Our starting design is a nanobody that sits with all three binding loops, and some framework, against S-adenosyl-L-methionine hydrolase from an unclassified Caudoviricetes virus. Every structure and outcome here is a computed prediction, and none has been measured.

The target sequence is: MQRHLIYCGLDSQAMDNDQADQLVRDLAIKHFPNGHTIHEATGRWAGAFGACDELTLIVEVWEVNGFNKPTIGRFALDYKDQAQQEAVVILTVPCESVVI

The nanobody starts as: QVQLQESGGGSVQAGGSLTLSCAASGYTRSIREMGWFRQAPGKENEGVAAIQVRKGIPTYADSVKGRFTISRDNAKDTVYLRMNSLKPEDTAIYYCASIQKISVIGPPHRYWGQGTQVTVSS

Structure prediction before any mutation:
């Protein structure tokens, strides 16, 4: 089983942060209607004149036997294209789950 | 990798103007910030101006506010520093710098140009 974390930074030249936030959420329900989790986060790095921040939504999707893999790629490309992102990173982590 | 090439340096009299440019090449997709630093003889390197690529937000050192303007041509991966009302204390080697980040989870990578000399005579 694999856990996918799709890092959607909200800074965009095409739209503001509120529009990008809504776009991520709309695309997540479109591509992953059977369920997903959205984490709100802040990316940070040192700029020339102090810390820079980027609001970020992390879309988490679980995959069994590669079942969601093509859809994860399509979501990431869809967001990248509409929000004019240079890259969308997908972190894939092997995991085990137990249902109680 | 990113390569940065500065141009537009030179000599000018006080009160004059120059425009520096910095063209980025290579893997430019993940550049988050581009800007300019300068080093005068016997002094430490200092930030002059920077622009956050995705937000378009410029920042300036206090010593250059109102005189210098940073801008970016998104289509060409090039930043410009328009320097007006130049003073002898602006004499320095000016370095283009960039910060590349692929995502919020990876480390930033910094790249530097080779520098271009600006000399302002009184």
């Amino acid at each position: 089983m694999q856990r996918h974390l799709i890092y959607c930074g909200l800074d965009s030249q095409a739209m503001d942060n509120d529009q990008a936030d809504q776009l991520v959420r709309d695309l997540a329900i479109k591509h992953f209607p059977n369920g997903h989790t959205i984490h709100e986060a802040t990316g940070r790095w040192a700029g020339a004149f102090g810390a820079c921040d980027e609001l970020t939504l992390i879309v988490e999707v679980w995959e069994v036997n590669g079942f969601n893999k093509p859809t994860i790629g399509r979501f990431a490309l869809d967001y990248k294209d509409q929000a004019q992102q240079e890259a969308v990173v997908i972190l894939t982590v092997p995991c085990e789950s137990v249902v109680i | 990798q990113v390569q940065l090439q500065e141009s537009g340096g030179g000599s000018v009299q006080a009160g004059g103007s120059l425009t520096l440019s910095c063209a980025a090449s290579g893997y430019t997709r993940s550049i988050r910030e581009m800007g300019w630093f300068r080093q005068a003889p016997g002094k430490e390197n200092e930030g002059v101006a920077a622009i956050q690529v995705r937000k378009g937000i410029p920042t300036y050192a206090d010593s250059v506010k109102g005189r210098f303007t940073i801008s970016r041509d998104n289509a060409k991966d090039t930043v410009y520093l328009r320097m007006n009302s130049l003073k002898p204390e602006d004499t320095a080697i000016y370095y283009c710098a960039s910060i590349q980040k692929i995502s919020v989870i990876g480390p930033p990578h910094r790249y530097w140009g080779q520098g271009t000399q600006v000399t302002v005579s009184s």

Numbering runs sequentially along each chain, with no antibody scheme. In the binder's CDR1, Arg32 lies against target Trp45 and forms a salt bridge with Glu54. CDR2 reaches the target's Asp11, Phe49 and Glu86, while CDR3 covers its Tyr7, Trp45, Gly47 and Val89. Every change is made in the binder, on the best design so far.

We begin with histidine in place of Tyr27 and leucine in place of Arg29, both in CDR1. The tyrosine has no steady contact, and the arginine only grazes target Glu86. The predicted verdict is an improved binder, and we keep both. His27 hydrogen-bonds to Glu86 and both new residues pack against it, which may outweigh the loss of its salt bridge to binder Arg54.

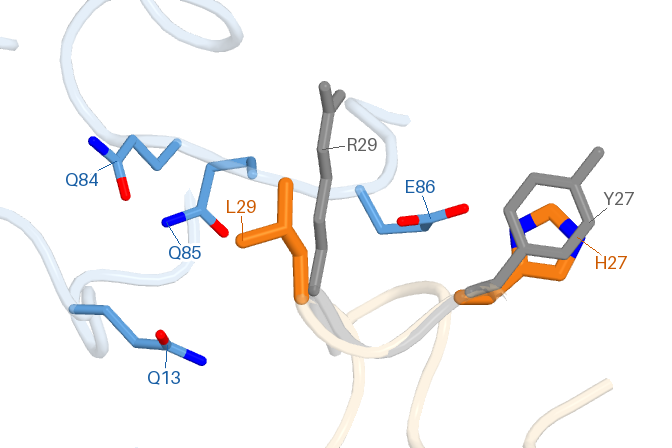
Histidine in place of Tyr27 and leucine in place of Arg29, with old side chains gray, new ones orange, and target Gln13, Gln84, Gln85 and Glu86 blue. Each close-up shows one of several predicted models, with close polar atoms joined by dashes; a bond that most other predictions lack is treated as absent in the text.

Next come valine in place of Leu29 and proline in place of Ser30, where both old residues rest on target Glu86. Following these changes, the complex is predicted to be less stable. No reliable pose emerges, so we can only guess that a shorter side chain or stiffer loop fits poorly.

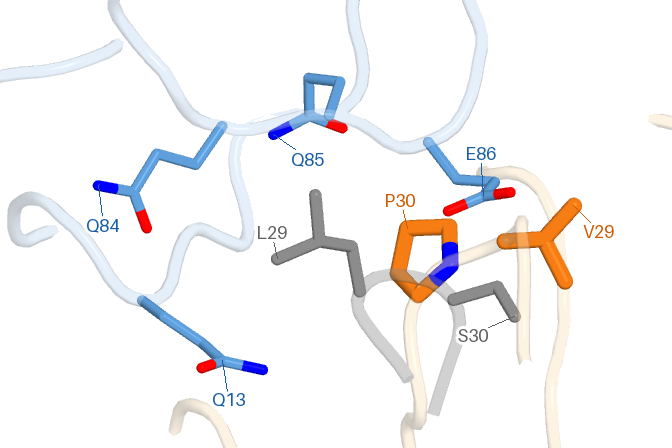
Valine in place of Leu29 and proline in place of Ser30, laid onto the earlier pose near target Gln84 and Glu86.

Now take serine in place of Thr28 in CDR1 and asparagine in place of Pro108 in CDR3. The old residues brush target Gln13 and Trp45, respectively. Introduced into the best design so far, the pair produces a predicted loss in binding. The mutant cannot be placed with confidence, and those faint contacts do not explain the loss.

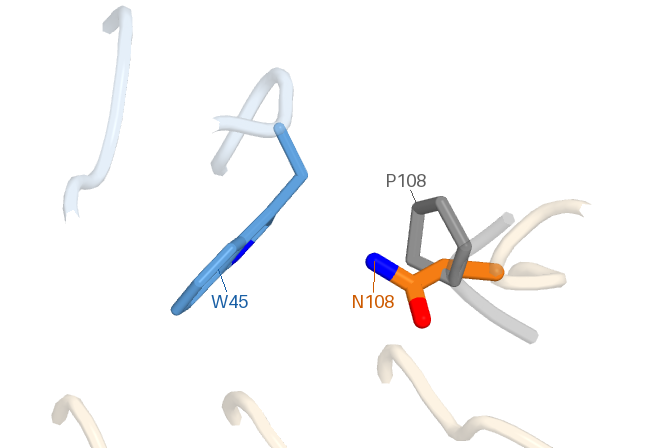
Asparagine in place of Pro108, near target Trp45.

Within CDR3, we try lysine in place of Ile102, alanine in place of Pro108 and tryptophan in place of Arg110. The originals only skim the target: Ile102 at Glu86 and Ala87, Pro108 at Trp45, Arg110 at Ala46 and Gly47. This mutant wins on predicted affinity, and all three changes stay. Lys102 packs against target Glu86 and makes a backbone hydrogen bond with Ala87, while Ala108 has no steady contact. Trp110 covers target Gly47 and Ala48, small residues that plausibly leave room for a flat ring, though we cannot divide the credit.

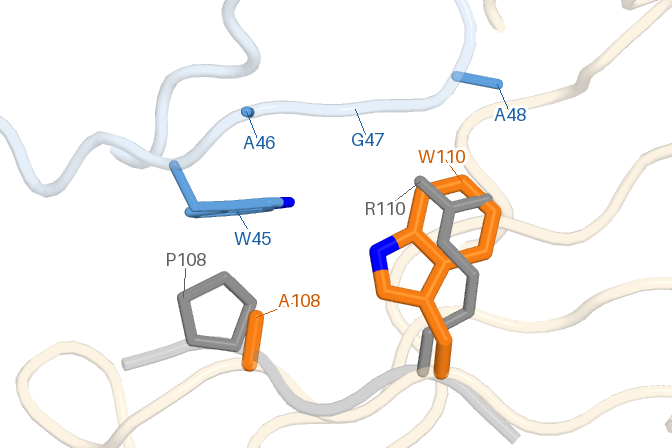
Tryptophan in place of Arg110 and alanine in place of Pro108, along target Trp45 to Ala48.

Consider aspartate in place of His27, which hydrogen-bonds to target Glu86, and tyrosine in place of Arg32, the partner of target Trp45 and Glu54. If these go in, binding is predicted to weaken sharply. Asp27 brings a negative charge close to Glu86, and Tyr32 touches target Trp45 and Cys52 without a salt bridge. Binder Lys55 and Lys102 also lose hydrogen bonds. Poorer charge matching is the likely cause.

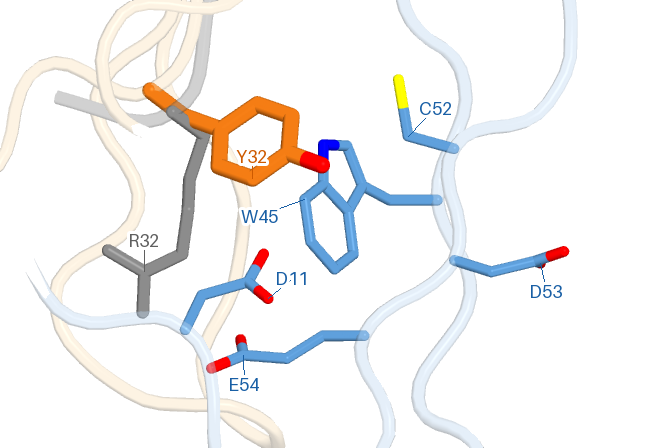
Tyrosine in place of Arg32, near target Trp45, Cys52 and Glu54.

What about asparagine in place of that same Arg32, with arginine in place of Ser103, a CDR3 residue lightly touching target Ala87 and Val89? With these changes, modelled binding would probably be severely compromised. There is no dependable pose, but asparagine cannot keep the salt bridge, and arginine may crowd that nonpolar patch.

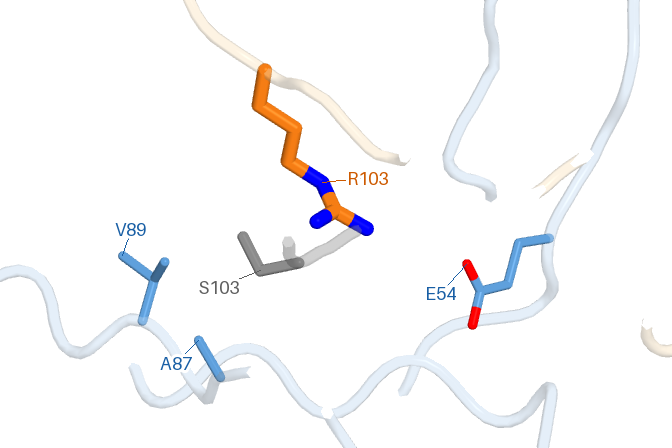
Arginine in place of Ser103, laid onto the earlier pose near target Glu54, Ala87 and Val89.

Another mutant has proline in place of Ala50, which meets target Phe49 from CDR2, and arginine in place of Lys102, which meets target Glu86 and Ala87. The computed verdict is an impaired binder. Yet Pro50 adds contact with target Ala48, and Arg102 gains a salt bridge to Glu86. The contacts do not explain this result; perhaps proline strains the backbone.

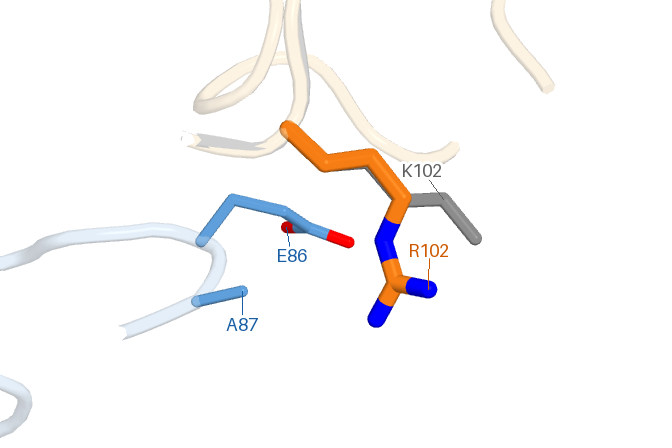
Arginine in place of Lys102, beside target Glu86 and Ala87.

We turn to alanine in place of Arg54, which leans on target Asp11 from CDR2, and threonine in place of Ser103, at the edge of target Ala87 and Val89. The resulting complex is predicted to be more stable, and both carry forward. Ala54 still touches Asp11, and Thr103 packs against Ala87 and Val89, plausibly through its extra methyl group. Binder Thr28 and Val53 also engage target Gln13, which may help offset Lys102 losing its backbone hydrogen bond.

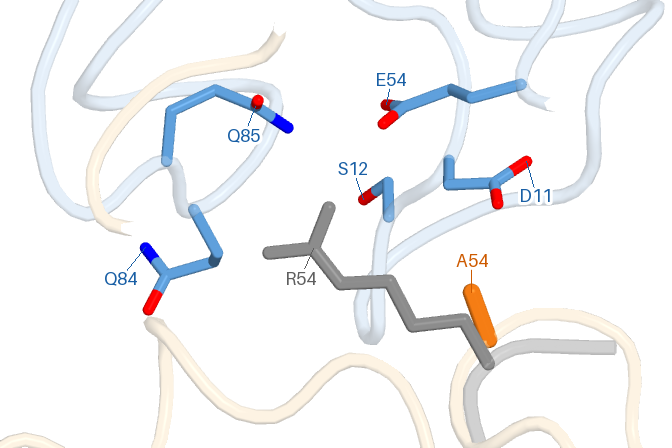
Alanine in place of Arg54, near target Asp11 and Ser12.

Now we put asparagine in place of Ser30, at this point just grazing target Glu86, and proline in place of Ile99, which covers target Gly47 from CDR3. Against the best design so far, this mutant loses heavily on predicted affinity. Asn30 settles against Glu86, but Pro99 leaves Gly47 and only brushes target Trp45. Lost packing or a distorted CDR3 could be responsible.

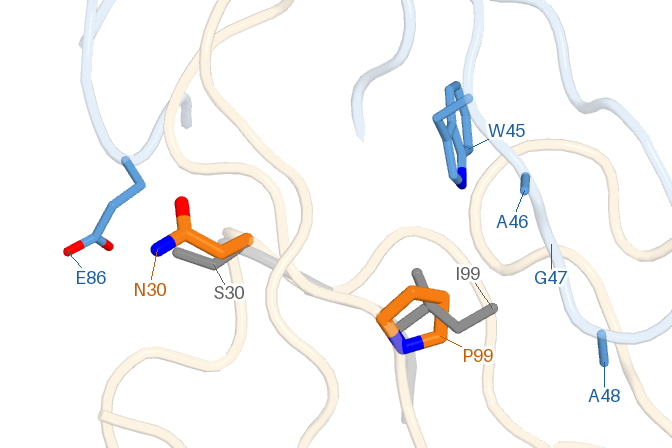
Proline in place of Ile99 and asparagine in place of Ser30, with target Trp45, Gly47 and Glu86.

Then we have serine in place of Leu29, which lies against target Gln84 and Glu86, and leucine in place of Ile105, which lies against target Tyr7 and Val89. If we introduce these, binding is expected to weaken. Leu105 keeps the same partners, while Ser29 trades packing for a hydrogen bond to Glu86, possibly a poor exchange where water competes.

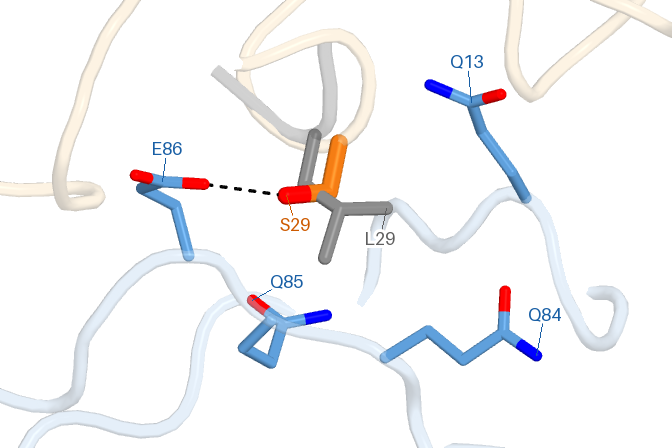
Serine in place of Leu29, near target Gln84, Gln85 and Glu86.

In CDR2, take arginine in place of Gln52 and serine in place of Lys55. The glutamine touches target Cys52; the lysine pairs with target Asp11 and hydrogen-bonds to the Asp53 backbone. With these changes, modelled binding would probably be improved, and we adopt both. Ser55 has no steady contact, but Arg52 takes over the lysine's interactions and also packs against target Trp45. Combining charge pairing with aromatic contact may be the advantage.

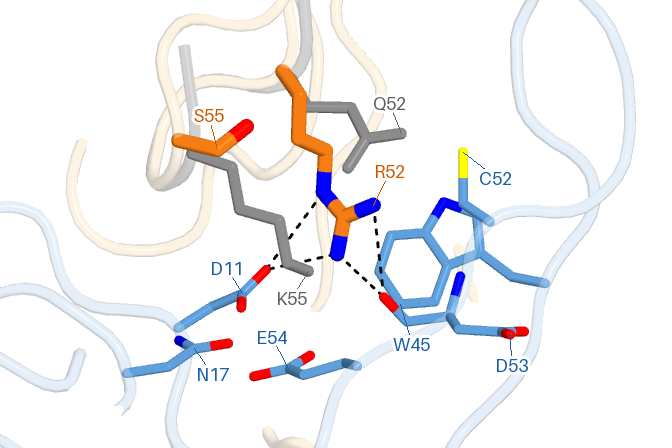
Arginine in place of Gln52 and serine in place of Lys55, near target Asp11, Trp45 and Asp53.

Next are serine in place of Arg32 and tyrosine in place of CDR3's Lys101. Both old side chains rest on target Trp45, and the arginine pairs with target Glu54. The predicted verdict is a badly impaired binder. Its placement is uncertain, but removing long, positive side chains near an acidic surface is a plausible cause.

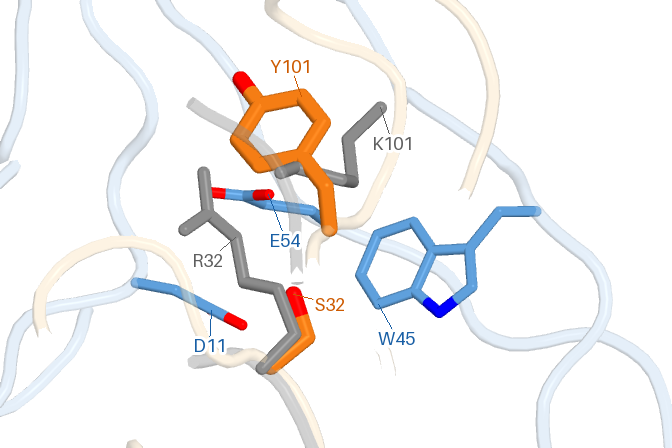
Serine in place of Arg32 and tyrosine in place of Lys101, laid onto the earlier pose near target Trp45 and Glu54.

Suppose we put glutamine in place of Arg52, which holds target Asp11, Trp45 and Asp53, and methionine in place of Trp110, which covers target Gly47 and Ala48. Following these changes, the computed complex is less stable. Gln52 merely skims target Cys52, and Met110 finds no steady partner. Either loss could matter, particularly with binder Lys55 no longer there to meet Asp11.

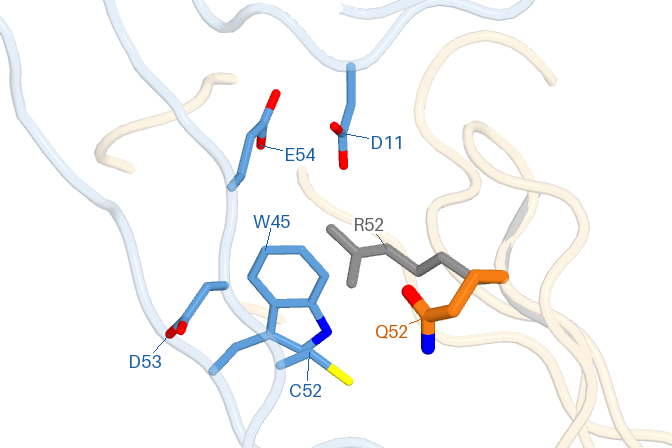
Glutamine in place of Arg52, near target Asp11, Trp45 and Cys52.

Here is tryptophan in place of that same Arg52, with valine in place of Ile99 and serine in place of Lys101, which touch target Gly47 and Trp45, respectively. The mutant loses by a wide margin on predicted affinity. Without a trustworthy pose, we can only suspect the missing salt bridge and reduced packing from shorter CDR3 side chains.

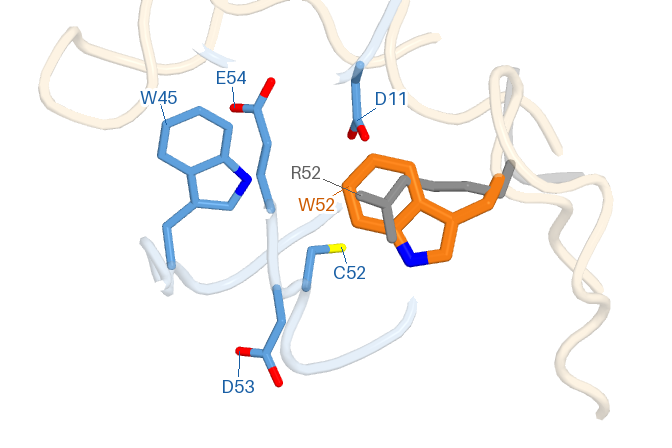
Tryptophan in place of Arg52, near target Asp11, Trp45 and Asp53.

We also try isoleucine in place of Leu29, proline in place of Ile31 and valine in place of Arg52. On the target, Leu29 spans Gln84 to Glu86, Ile31 grazes Gln13, and Arg52 links Asp11, Trp45 and Asp53. If these go in, binding is predicted to weaken greatly. Ile29 keeps only Glu86, Pro31 and Val52 have no steady contacts, and binder His27 and Thr28 lose their hydrogen bonds. Both loops seem to loosen their grip.

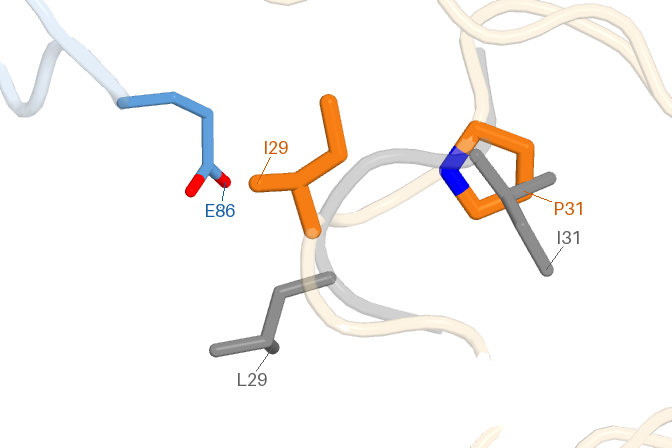
Isoleucine in place of Leu29 and proline in place of Ile31, near target Glu86, with the old binder laid onto the new pose.

What about tyrosine in place of both Arg32 and Arg52, which share target Trp45 and pair with its neighbours Glu54 and Asp11? Modelled binding would probably be severely compromised. The tyrosines still touch Trp45 and hydrogen-bond to the same acids, which suggests that the positive charge itself matters at one or both positions.

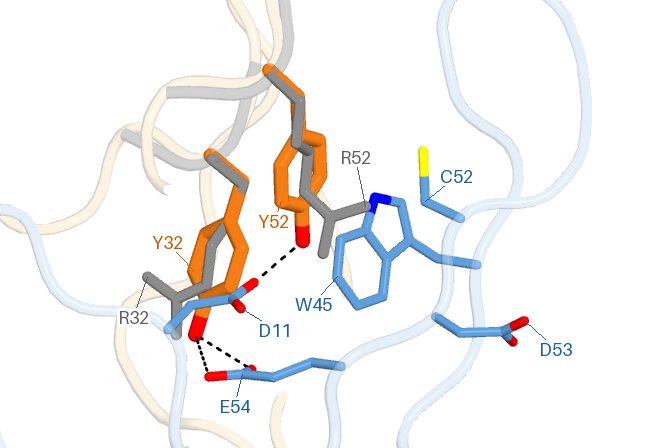
Tyrosine in place of Arg32 and Arg52, near target Asp11, Trp45 and Glu54.

Now take leucine in place of both Ala50 and Val53, CDR2 residues that touch target Phe49 and Gln13, respectively. The predicted verdict is an impaired binder. Leu50 adds contact with target Ala48, but binder Glu33 loses its hydrogen bond there. Leu53 hardly reaches Gln13, and binder Thr28 loses its bond to that residue. The added bulk may displace its neighbours.

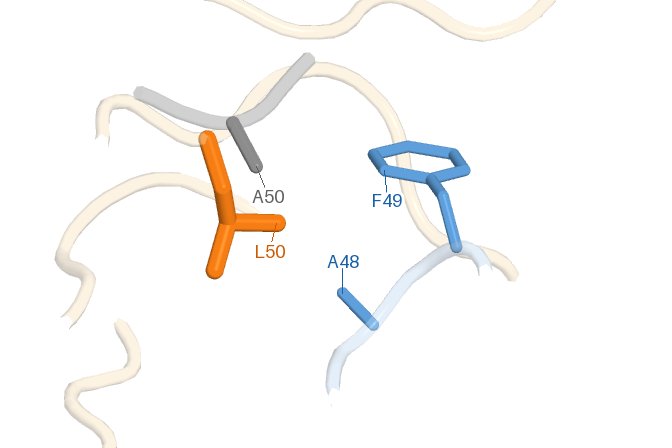
Leucine in place of Ala50, beside target Ala48 and Phe49.

The best design overall is therefore the one carrying His27, Leu29, Arg52, Ala54, Ser55, Lys102, Thr103, Ala108 and Trp110. It is predicted to bind far better than the start, with a confidently modelled interface.

Its sequence is: QVQLQESGGGSVQAGGSLTLSCAASGHTLSIREMGWFRQAPGKENEGVAAIRVASGIPTYADSVKGRFTISRDNAKDTVYLRMNSLKPEDTAIYYCASIQKKTVIGPAHWYWGQGTQVTVSS

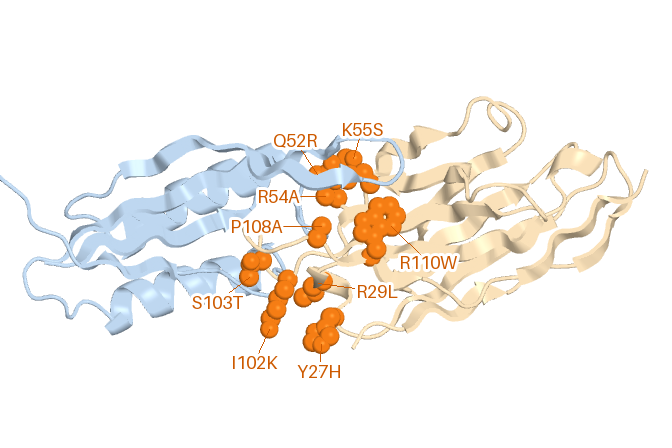
The whole final complex, with the target pale blue, the binder pale orange and the changed side chains as orange spheres.

So what does this target want? The predictions favor arginines at binder positions 32 and 52, each lying against target Trp45 while pairing with an acid, Glu54 or Asp11. Around target Glu86, they favor a hydrogen-bonding histidine at 27 and a leucine for packing at 29. They favor nonpolar cover from CDR3: Ile99 and Trp110 over the target's Gly47 and Ala48 stretch, the long chain of Lys101 on its Trp45, and Thr103, Val104 and Ile105 across its Tyr7 and Val89 patch.

They disfavor neutral replacements for those arginines, negative charge beside target Glu86, extra bulk at binder positions 50 and 53, and proline at 30, 31, 50 or 99. Because every mutant combines changes, each of these preferences remains an inference.